Substitutions in an antibody Fv against a bacterial DUF3788 domain-containing protein

The target was a bacterial DUF3788 domain-containing protein: MAEIMALSYFDDEGKKPSDNDLAEALGKTKPFWDEIIKHIAGHNEPITEEWHFGGKNWGWTMRVVRKKRRILYLTPCDGCYTTGIILGGRAMEVVRQTDFPPEIVEIINSSKKYAEGTAIRLEIRTKENLEATKKLADIKIAN

The starting Fv, numbered sequentially along its heavy (H:) and light (L:) chains, was: VH: QVQLQQSGPELVRPGVSVKISCKGSGYSSTRFYFHWVKQSHAESLEWIGVISLYDGKTNYNQKFKDKATMTVDISSSTAYLELARLTSEDSAIYYCARSHPQTGTMKYWGQGTLVTVSS VL: DIVMTQTPKFLLVSAGDKVTITCKASQSINNKLTWYQQKPGQSPKLLIYYAKYQHAGVPDRFTGSGYGTDFTFTISTVQAEDLAVYFCQQTNSYPYTFGGGTKVEIK

A model of the two together, with the target as the first chain:
Amino acid sequence: MAEIMALSYFDDEGKKPSDNDLAEALGKTKPFWDEIIKHIAGHNEPITEEWHFGGKNWGWTMRVVRKKRRILYLTPCDGCYTTGIILGGRAMEVVRQTDFPPEIVEIINSSKKYAEGTAIRLEIRTKENLEATKKLADIKIAN
Amino acid sequence: QVQLQQSGPELVRPGVSVKISCKGSGYSSTRFYFHWVKQSHAESLEWIGVISLYDGKTNYNQKFKDKATMTVDISSSTAYLELARLTSEDSAIYYCARSHPQTGTMKYWGQGTLVTVSS
Amino acid sequence: DIVMTQTPKFLLVSAGDKVTITCKASQSINNKLTWYQQKPGQSPKLLIYYAKYQHAGVPDRFTGSGYGTDFTFTISTVQAEDLAVYFCQQTNSYPYTFGGGTKVEIK
């Protein structure tokens, strides 16, 4: 769990970040945050945005939940955000057969395996990063 | 909206001390760092140091450690720079800037405080 | 201390020209290089951080590149409002240090 989370930009337990707070922190990557949420929501099944305060060590993170299943963990950061995803063996088989940019392949291959699955963490700074995250989310949803 | 509001200009004589302030606004976080930067002329920026809003810990540029004292008031999100025993060499614009430690990037800057040391 | 050598010191250009500014660090700073713009009478404004990432609201014409010791900042098509002094800064190691600045003037 800790391996898929980054230190959040927002550390005030009394104040969940607003959309404006997110835009300030994420900067040019705020549209990518909005787009991944919209991507997972799809046309037929809404998602739940589950904000969680993980103490002073982790701060505020947002879980994207679809059909009561946690798909992604989103952590707001300084000028970017990070995406955490846990993929089981079936999903990882599909990942290994899916085309990703070389730097993303390197991150996936270096990700640690746990009993609950492989924990992949990506920083989202570019559209290429976003597109890779969409693929991983789709694979998790399908498997 | 993040804004850093600095105290007004100072015109002082040599040998005195001044204390200038920088008040932050926007999302409250104890993780923010405040930096101080000296600008002696249009093409000269010097980093004085950084202070953590969380615990008041500092890191000074060695050049300024005997000149500058940085403090914070956590409850008001205000950083202070005190400059001791001023000389004409200390005449400059002093900026505060705020960073989040994740990048250390000084993303927001105050409007600057002009300090003029006259004989 | 890490010395940042910024060149050139001055550029006089026409609107539409490409501007290129370089910074060289005296030792590796990885990608911890920041570019600022300071227009007359204003505070420095963040343009580029980590050598290549644009801050929010920064027009696409402002780009950066580099890793290690050699860094480049580019304005692809300079505009009249780009008249400013540009600074690089390393944020890899304390004390943070700035380059000497580049004054860009438009004919």
């Amino acid at each position: 769990m800790a391996e898929i989370m980054a230190l959040s930009y927002f550390d005030d337990e009394g104040k969940k970040p607003s959309d404006n707070d997110l835009a300030e922190a994420l900067g040019k990557t705020k549209p990518f945050w909005d787009e991944i949420i919209k991507h997972i929501a799809g046309h037929n099944e809404p998602i739940t945005e589950e904000w969680h305060f993980g103490g002073k060590n982790w701060g505020w993170t947002m879980r994207v939940v679809r059909k009561k299943r946690r798909i992604l963990y989103l952590t707001p950061c300084d000028g970017c955000y990070t995406t955490g995803i846990i993929l089981g063996g079936r999903a990882m088989e599909v990942v290994r057969q899916t085309d990703f940019p070389p730097e993303i392949v390197e991150i996936i291959n270096s990700s640690k395996k746990y009993a609950e699955g492989t924990a992949i963490r990506l920083e989202i700074r570019t559209k290429e990063n976003l597109e890779a995250t969409k693929k991983l989310a789709d694979i998790k949803i399908a498997n | 909206q993040v804004q850093l509001q600095q105290s007004g200009p100072e015109l002082v004589r040599p040998g005195v001390s001044v204390k200038i302030s920088c008040k932050g606004s926007g999302y409250s976080s104890t993780r923010f760092y405040f930096h101080w930067v000296k600008q002696s002329h249009a093409e000269s920026l010097e980093w004085i140091g950084v202070i953590s809003l969380y615990d008041g810990k500092t890191n000074y540029n060695q050049k300024f450690k005997d000149k500058a004292t940085m403090t914070v008031d956590i409850s008001s999100s205000t950083a202070y720079l005190e400059l001791a025993r001023l000389t004409s060499e200390d005449s400059a614009i002093y900026y505060c800037a705020r960073s989040h430690p994740q990048t250390g990037t000084m993303k927001y800057w105050g409007q600057g405080t002009l300090v003029t040391v006259s004989s | 201390d890490i010395v940042m050598t910024q060149t050139p010191k001055f550029l006089l250009v026409s609107a539409g020209d490409k501007v290129t500014i370089t910074c060289k660090a005296s030792q590796s700073i990885n990608n911890k290089l920041t570019w600022y713009q300071q227009k007359p009478g204003q505070s420095p404004k963040l343009l580029i951080y980590y050598a290549k990432y644009q801050h929010a609201g920064v027009p696409d014409r402002f780009t950066g590149s580099g890793y290690g010791t050699d860094f480049t900042f580019t304005i692809s098509t300079v505009q009249a409002e780009d008249l400013a002094v540009y600074f690089c800064q390393q944020t890899n190691s304390y004390p943070y240090t700035f380059g000497g600045g580049t004054k860009v003037e438009i004919k």

Every structure and effect on binding described here was computed by a predictive model, not measured.

The first mutant was H:Thr30→Val/H:Arg31→Glu/H:Lys107→Asp. H:Thr30 had hydrogen-bonded to Asp11 of the target (whose residues carry no prefix), while H:Arg31 and H:Lys107 had formed salt bridges with Asp11 and Asp78, respectively. Predicted affinity fell sharply from that of the starting design. No reliable complex emerged, plausibly because carboxylates now faced both aspartates and valine could offer no hydroxyl.

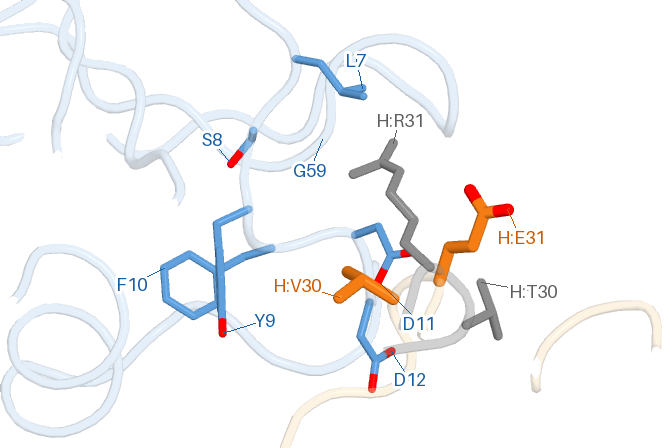
H:Arg31→Glu/H:Thr30→Val on the earlier pose near Leu7, Ser8 and Asp11, with old side chains gray, new ones orange and target residues blue. Only one of the repeated predictions is pictured each time, with dashes for its possible hydrogen bonds; only those that persist from model to model count as bonds in the text.

H:Arg31→Tyr/L:Tyr49→Gln/L:Tyr53→Arg came next. Besides pairing with Asp11, H:Arg31 had hydrogen-bonded to the backbones of Ser8 and Lys56. L:Tyr49 had bonded to the Gly79 backbone, and L:Tyr53 had rested against Arg125. The mutant was predicted to impair binding severely, and its placement was uncertain. Either the lost salt bridge or a new positive charge beside Arg125 could have been responsible.

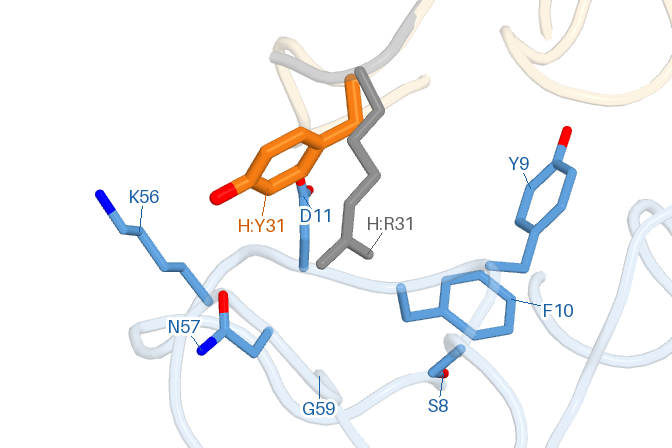
H:Arg31→Tyr on the earlier pose, near Ser8, Asp11 and Lys56.

H:Tyr27→Asn/H:Tyr54→Phe/L:Tyr53→Phe replaced three tyrosines. H:Tyr27 had lain against Phe10, Lys15 and Asp21 and bonded to the backbones of Asp12 and Lys15. H:Tyr54 had no persistent partner, and L:Tyr53 had touched Arg125. Predicted affinity was essentially unchanged, so the starting design remained the running best. H:Asn27 only grazed Lys15, L:Phe53 still met Arg125, and H:Pro101 gained contact with Met5. The ring at H:27 therefore seemed dispensable here, unless other changes offset its loss.

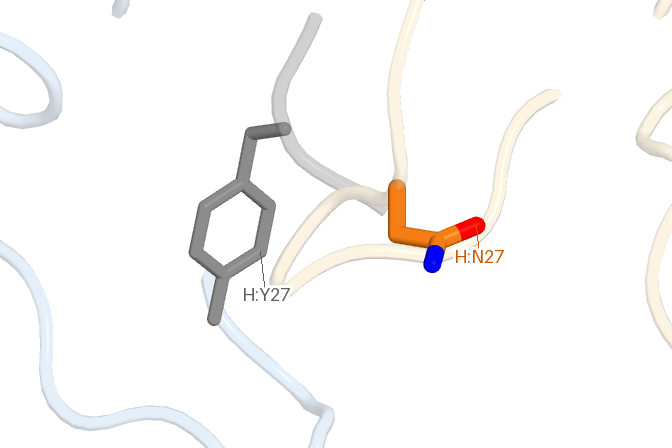
H:Tyr27→Asn, with the old binder laid onto the new pose and no target residue near enough to draw.

In H:Gln102→Leu/H:Lys107→His, the glutamine had bonded to the backbones of Leu7 and Asp78 and pressed against Cys77 and Asp78, while the lysine had paired with Asp78. A large fall in predicted affinity followed, with no dependable pose. Leucine has no polar group and histidine is mostly uncharged at neutral pH, so the polar contacts around Asp78 probably suffered.

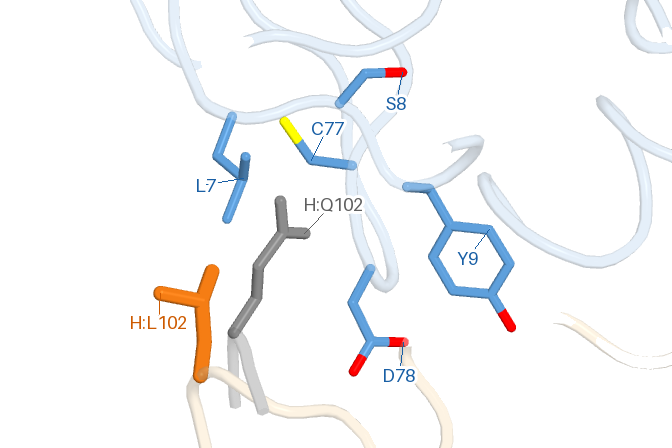
H:Gln102→Leu on the earlier pose, near Leu7, Cys77 and Asp78.

H:Phe32→Leu/H:His100→Ile altered two rings that had packed against Tyr9. The histidine had also bonded to that residue's backbone and touched Asp78. This pair was predicted to impair binding greatly. The complex could not be modelled with confidence, but flat rings may fit against Tyr9 better than branched aliphatic groups do.

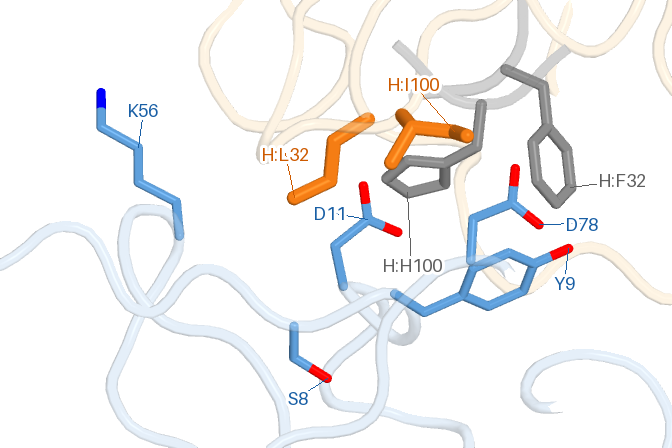
H:His100→Ile/H:Phe32→Leu, near Tyr9 and Asp78.

In H:Phe32→Tyr/H:Thr103→Ser, the phenylalanine had touched Tyr9, and the threonine had both packed against and hydrogen-bonded to Asp78. Predicted affinity fell steeply, and no trustworthy pose was found. Because serine keeps the bonding hydroxyl, poor accommodation of the added hydroxyl at H:32 seemed the likelier cause, although neither substitution was tested alone.

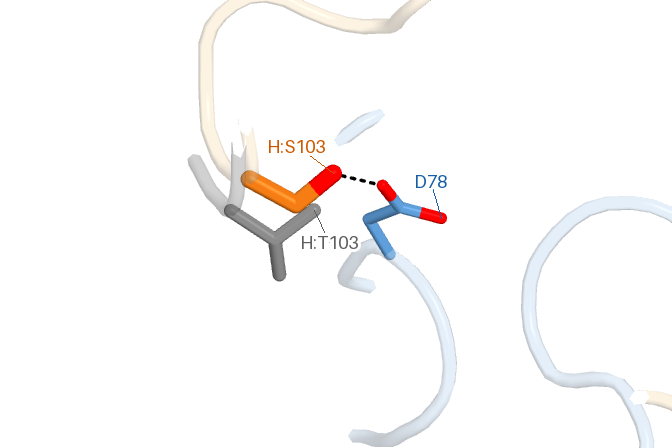
H:Thr103→Ser beside Asp78.

H:Ser28→Ile/H:Lys107→Arg changed a serine that had only brushed Asp11 and Asp12, along with the lysine paired with Asp78. Predicted affinity rose, and this mutant became the running best. H:Ile28 nestled among Tyr9, Phe10, Asp21, Glu24 and Ala25. H:Arg107 kept the salt bridge and added bonds to the backbones of Glu24 and Ala25, while H:His100 lost its bond to Tyr9. Both the added nonpolar packing and arginine's wider hydrogen-bonding reach may have helped.

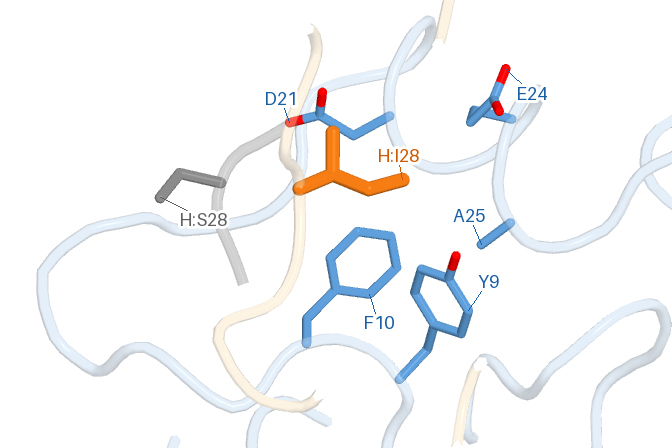
H:Ser28→Ile among Tyr9, Phe10, Asp21, Glu24 and Ala25, with the old binder laid onto the new pose.

On this background came H:Thr30→Lys/H:Arg31→Gln/H:His100→Val. The threonine had bonded to Asp11 and touched Asp12, the arginine had engaged Asp11 and the Lys56 backbone, and the histidine had lain against Tyr9 and Asp78. The combination was predicted to impair binding. H:Lys30 held Asp11 only through its own backbone. H:Gln31 bonded to the backbones of Ser8 and Tyr9 but could form no salt bridge, whereas H:Val100 kept the histidine's packing partners. A looser hold on Asp11 was a likely cause, though H:Ile28 also lost much of its packing.

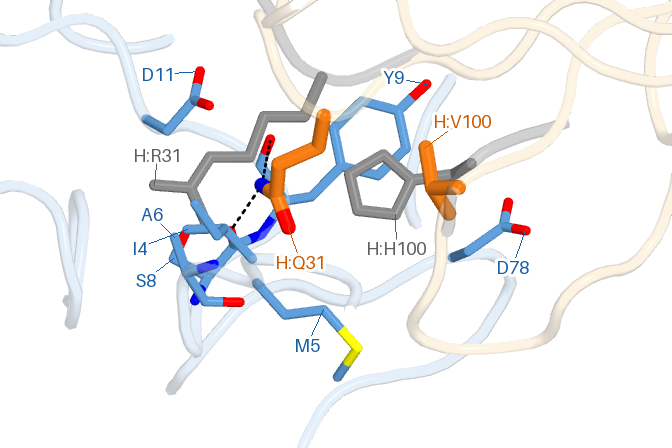
H:Arg31→Gln/H:His100→Val, near Ser8, Tyr9, Asp11 and Asp78.

Of the residues changed in H:Phe34→Tyr/H:Pro101→Ser/L:Tyr53→Leu, only L:Tyr53 had consistently touched the target, at Arg125. The mutant was predicted to improve binding, and all three substitutions were carried forward. L:Leu53 still met Arg125, and the other two remained without regular partners. The pose shifted, however: H:Tyr27 gained contact with Phe10 and Asp12 as H:Ile28 left Tyr9, Phe10 and Asp21. The substituted residues' own contacts did not explain the gain, which may have come from altered loop shape.

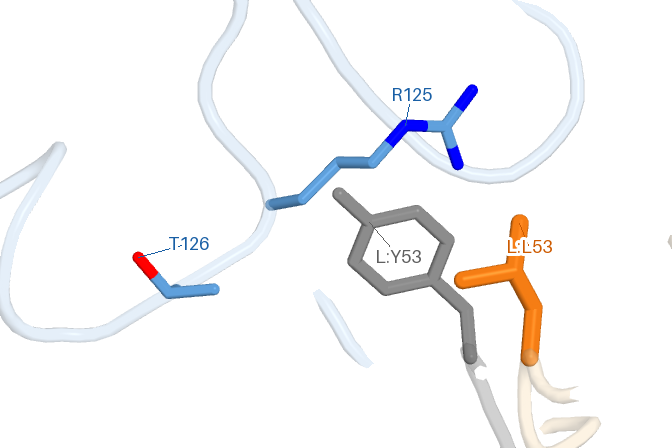
L:Tyr53→Leu beside Arg125 and Thr126.

The next mutant was H:Ser29→Ile/H:His100→Asn/L:Ala56→Val. The serine had bonded to Asp11, and the alanine had sat against Gly27. The histidine, lying against Tyr9 and Asp78, had regained its bond to the Tyr9 backbone. Predicted affinity fell far below that of the running best. With no reliable pose, the lost hydroxyl, the lost ring and crowding at Gly27 all remained possible causes.

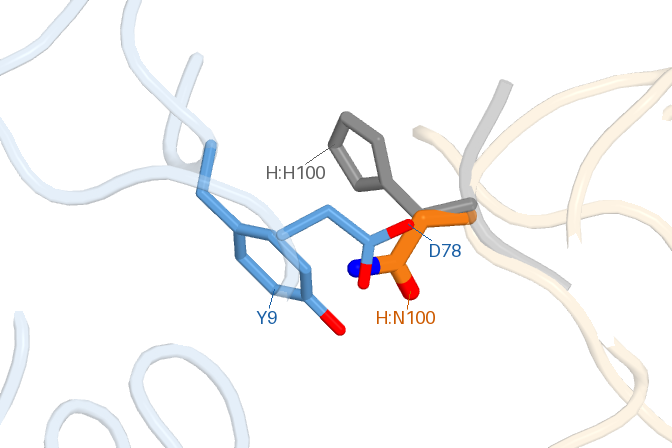
H:His100→Asn on the earlier pose, near Tyr9 and Asp78.

In H:Tyr27→Asn/H:Ser29→Arg, the tyrosine had spread across Phe10, Asp12, Lys15, Pro17 and Asp21, and the serine had bonded to Asp11. Binding was predicted to be severely impaired, and the Fv could not be placed with certainty. Since H:Asn27 had been tolerated earlier, arginine may have been too bulky for H:29 despite its complementary charge. The tyrosine might also have mattered more in the shifted pose.

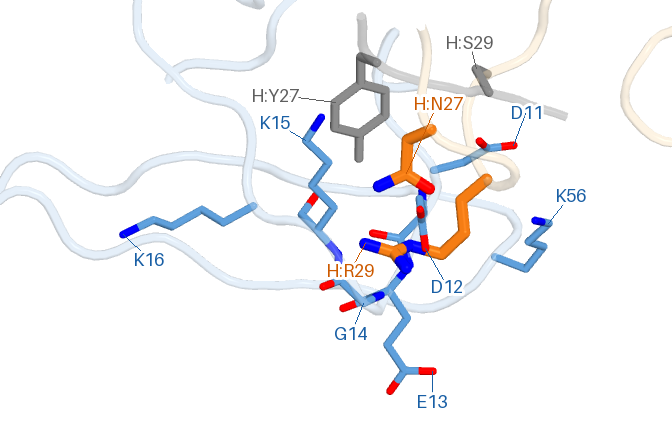
H:Tyr27→Asn/H:Ser29→Arg on the earlier pose, near Asp11, Asp12 and Lys15.

H:Arg31→Asp/L:Leu53→Glu/L:Gln54→Leu replaced the arginine paired with Asp11, the leucine against Arg125 and a glutamine hydrogen-bonded to Lys28. The fall in predicted affinity was large, and no credible complex resulted. As with glutamate before, an acid at H:31 probably repelled Asp11, although the light-chain changes could have contributed.

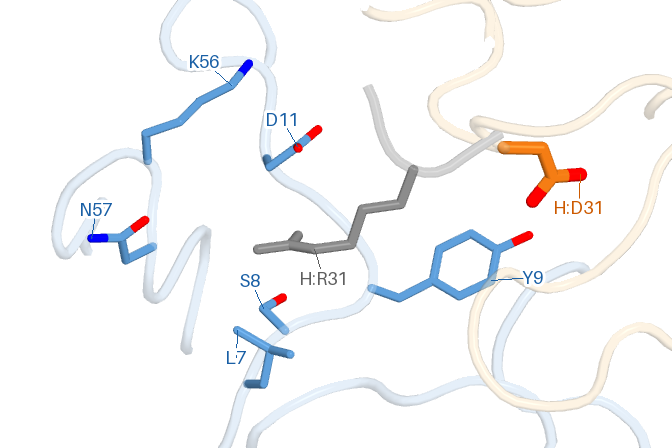
H:Arg31→Asp on the earlier pose, near Ser8, Asp11 and Lys56.

In H:Gly26→Ala/H:Arg98→Val, the old residues had made only glancing contact, with Lys15 and Tyr9 respectively. The pair was predicted to impair binding greatly and gave no dependable pose. Such light contacts did not account for the result. Glycine permits unusual backbone angles, and an arginine at the base of the third heavy-chain loop often braces it, so either may have had a structural role.

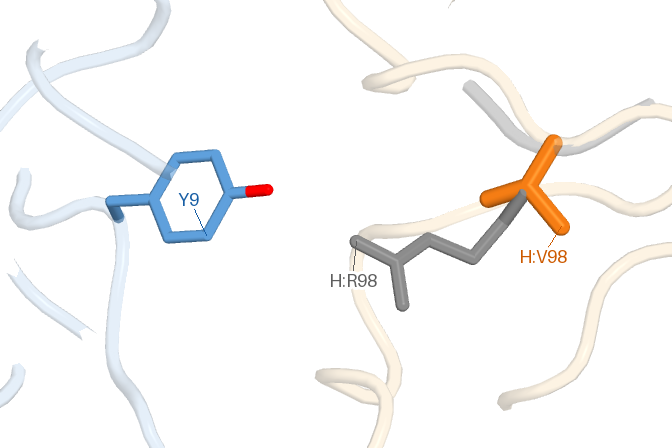
H:Arg98→Val on the earlier pose, near Tyr9.

H:Ser29→Thr/H:Tyr54→Lys changed the serine bonded to Asp11 and a tyrosine with no lasting target contact. Predicted affinity rose, making this the running best. H:Thr29 preserved the bond to Asp11, as the isoleucine and arginine mutants had not been shown to do, and H:Lys54 found no regular partner. H:Arg107 and H:Tyr108 lost some contact with Asp78 and Glu24, respectively, so the contacts left the gain unexplained. Threonine may have steadied its loop, or lysine may have complemented the acidic surface from a distance.

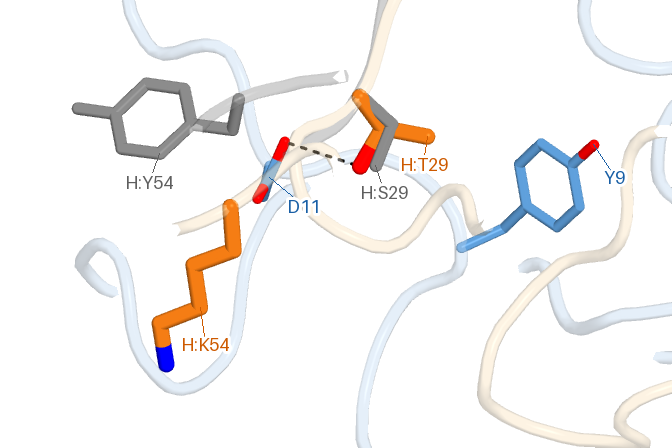
H:Ser29→Thr/H:Tyr54→Lys, shown with Tyr9 and Asp11.

Both residues changed in H:Thr103→Ser/H:Arg107→Pro had engaged Asp78, the threonine by hydrogen bonding and packing and the arginine by a salt bridge. Predicted affinity fell. H:Ser103 reproduced the threonine's contacts, whereas H:Pro107 lost touch with the target. The missing salt bridge, or proline's constraint on the backbone, was thus the likelier cause.

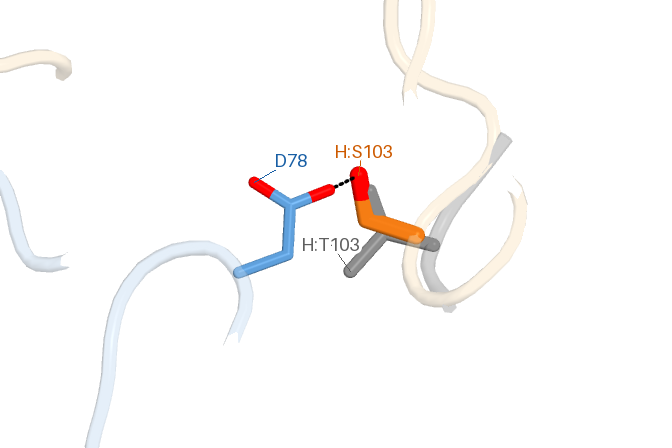
H:Thr103→Ser next to Asp78.

In H:Gly104→Asn/H:Tyr108→Arg/L:Asn31→Asp, the tyrosine had merely skimmed Glu24, and the other two residues had lacked stable partners. The mutant was predicted to improve binding and was retained. H:Arg108 formed a salt bridge with Glu24, H:Asn104 lightly touched Asp78, and L:Asp31 made no lasting contact. The new charge pair was the most plausible source of the gain, though it was not isolated.

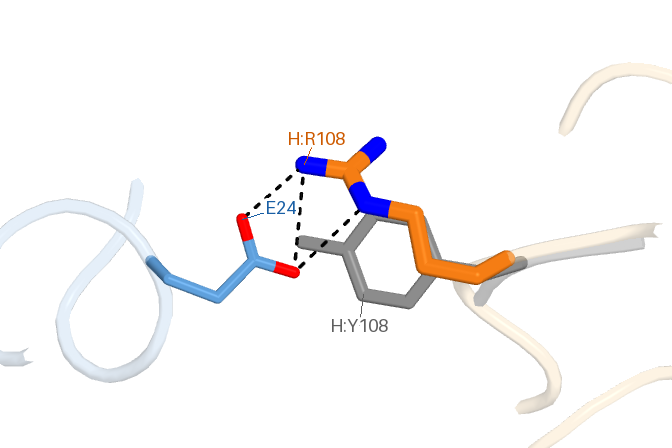
H:Tyr108→Arg beside Glu24.

This mutant was the best overall, with a confidently modelled interface and a predicted affinity far above that of the start. It carried H:Ile28, H:Thr29, H:Tyr34, H:Lys54, H:Ser101, H:Asn104, H:Arg107, H:Arg108, L:Asp31 and L:Leu53.

Its sequence was: VH: QVQLQQSGPELVRPGVSVKISCKGSGYITTRFYYHWVKQSHAESLEWIGVISLKDGKTNYNQKFKDKATMTVDISSSTAYLELARLTSEDSAIYYCARSHSQTNTMRRWGQGTLVTVSS VL: DIVMTQTPKFLLVSAGDKVTITCKASQSINDKLTWYQQKPGQSPKLLIYYAKLQHAGVPDRFTGSGYGTDFTFTISTVQAEDLAVYFCQQTNSYPYTFGGGTKVEIK

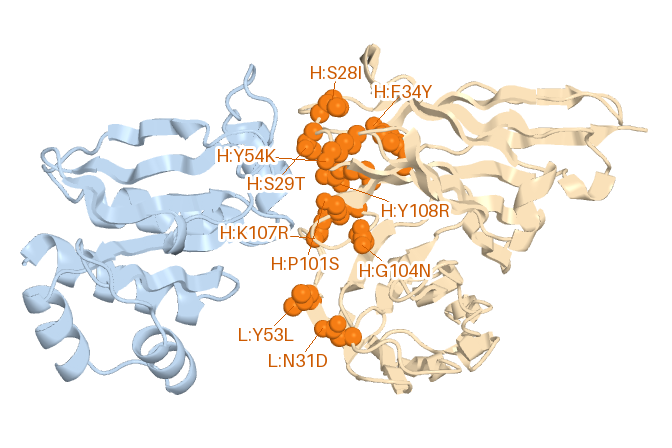
The whole final complex, with the target pale blue, the binder pale orange and side chains that differ from the start as orange spheres.

Overall, the predictions favored a binder that met the target's carboxylates with positive charges and hydrogen-bond donors. Asp11 was best served by arginine at H:31 and small hydroxyl-bearing residues at H:29 and H:30. Asp78 was matched by H:Arg107, H:Gln102 and H:Thr103, and Glu24 by H:Arg108. Against Tyr9, the favored residues were the rings of H:Phe32 and H:His100. H:Tyr27 made broad contact but was replaceable in the starting background. On the light chain, L:Gln54 bonded to Lys28 and the small L:Ala56 sat against Gly27.

The predictions disfavored acids at H:31 or H:107, other losses of positive charge there, bulky residues at H:29, and replacement of H:Phe32, H:His100 or H:Gln102. They also favored leaving H:Gly26 and H:Arg98 in place despite their slight contact with the target. Because every mutant combined substitutions, these preferences were inferred from groups of changes and not established for single positions.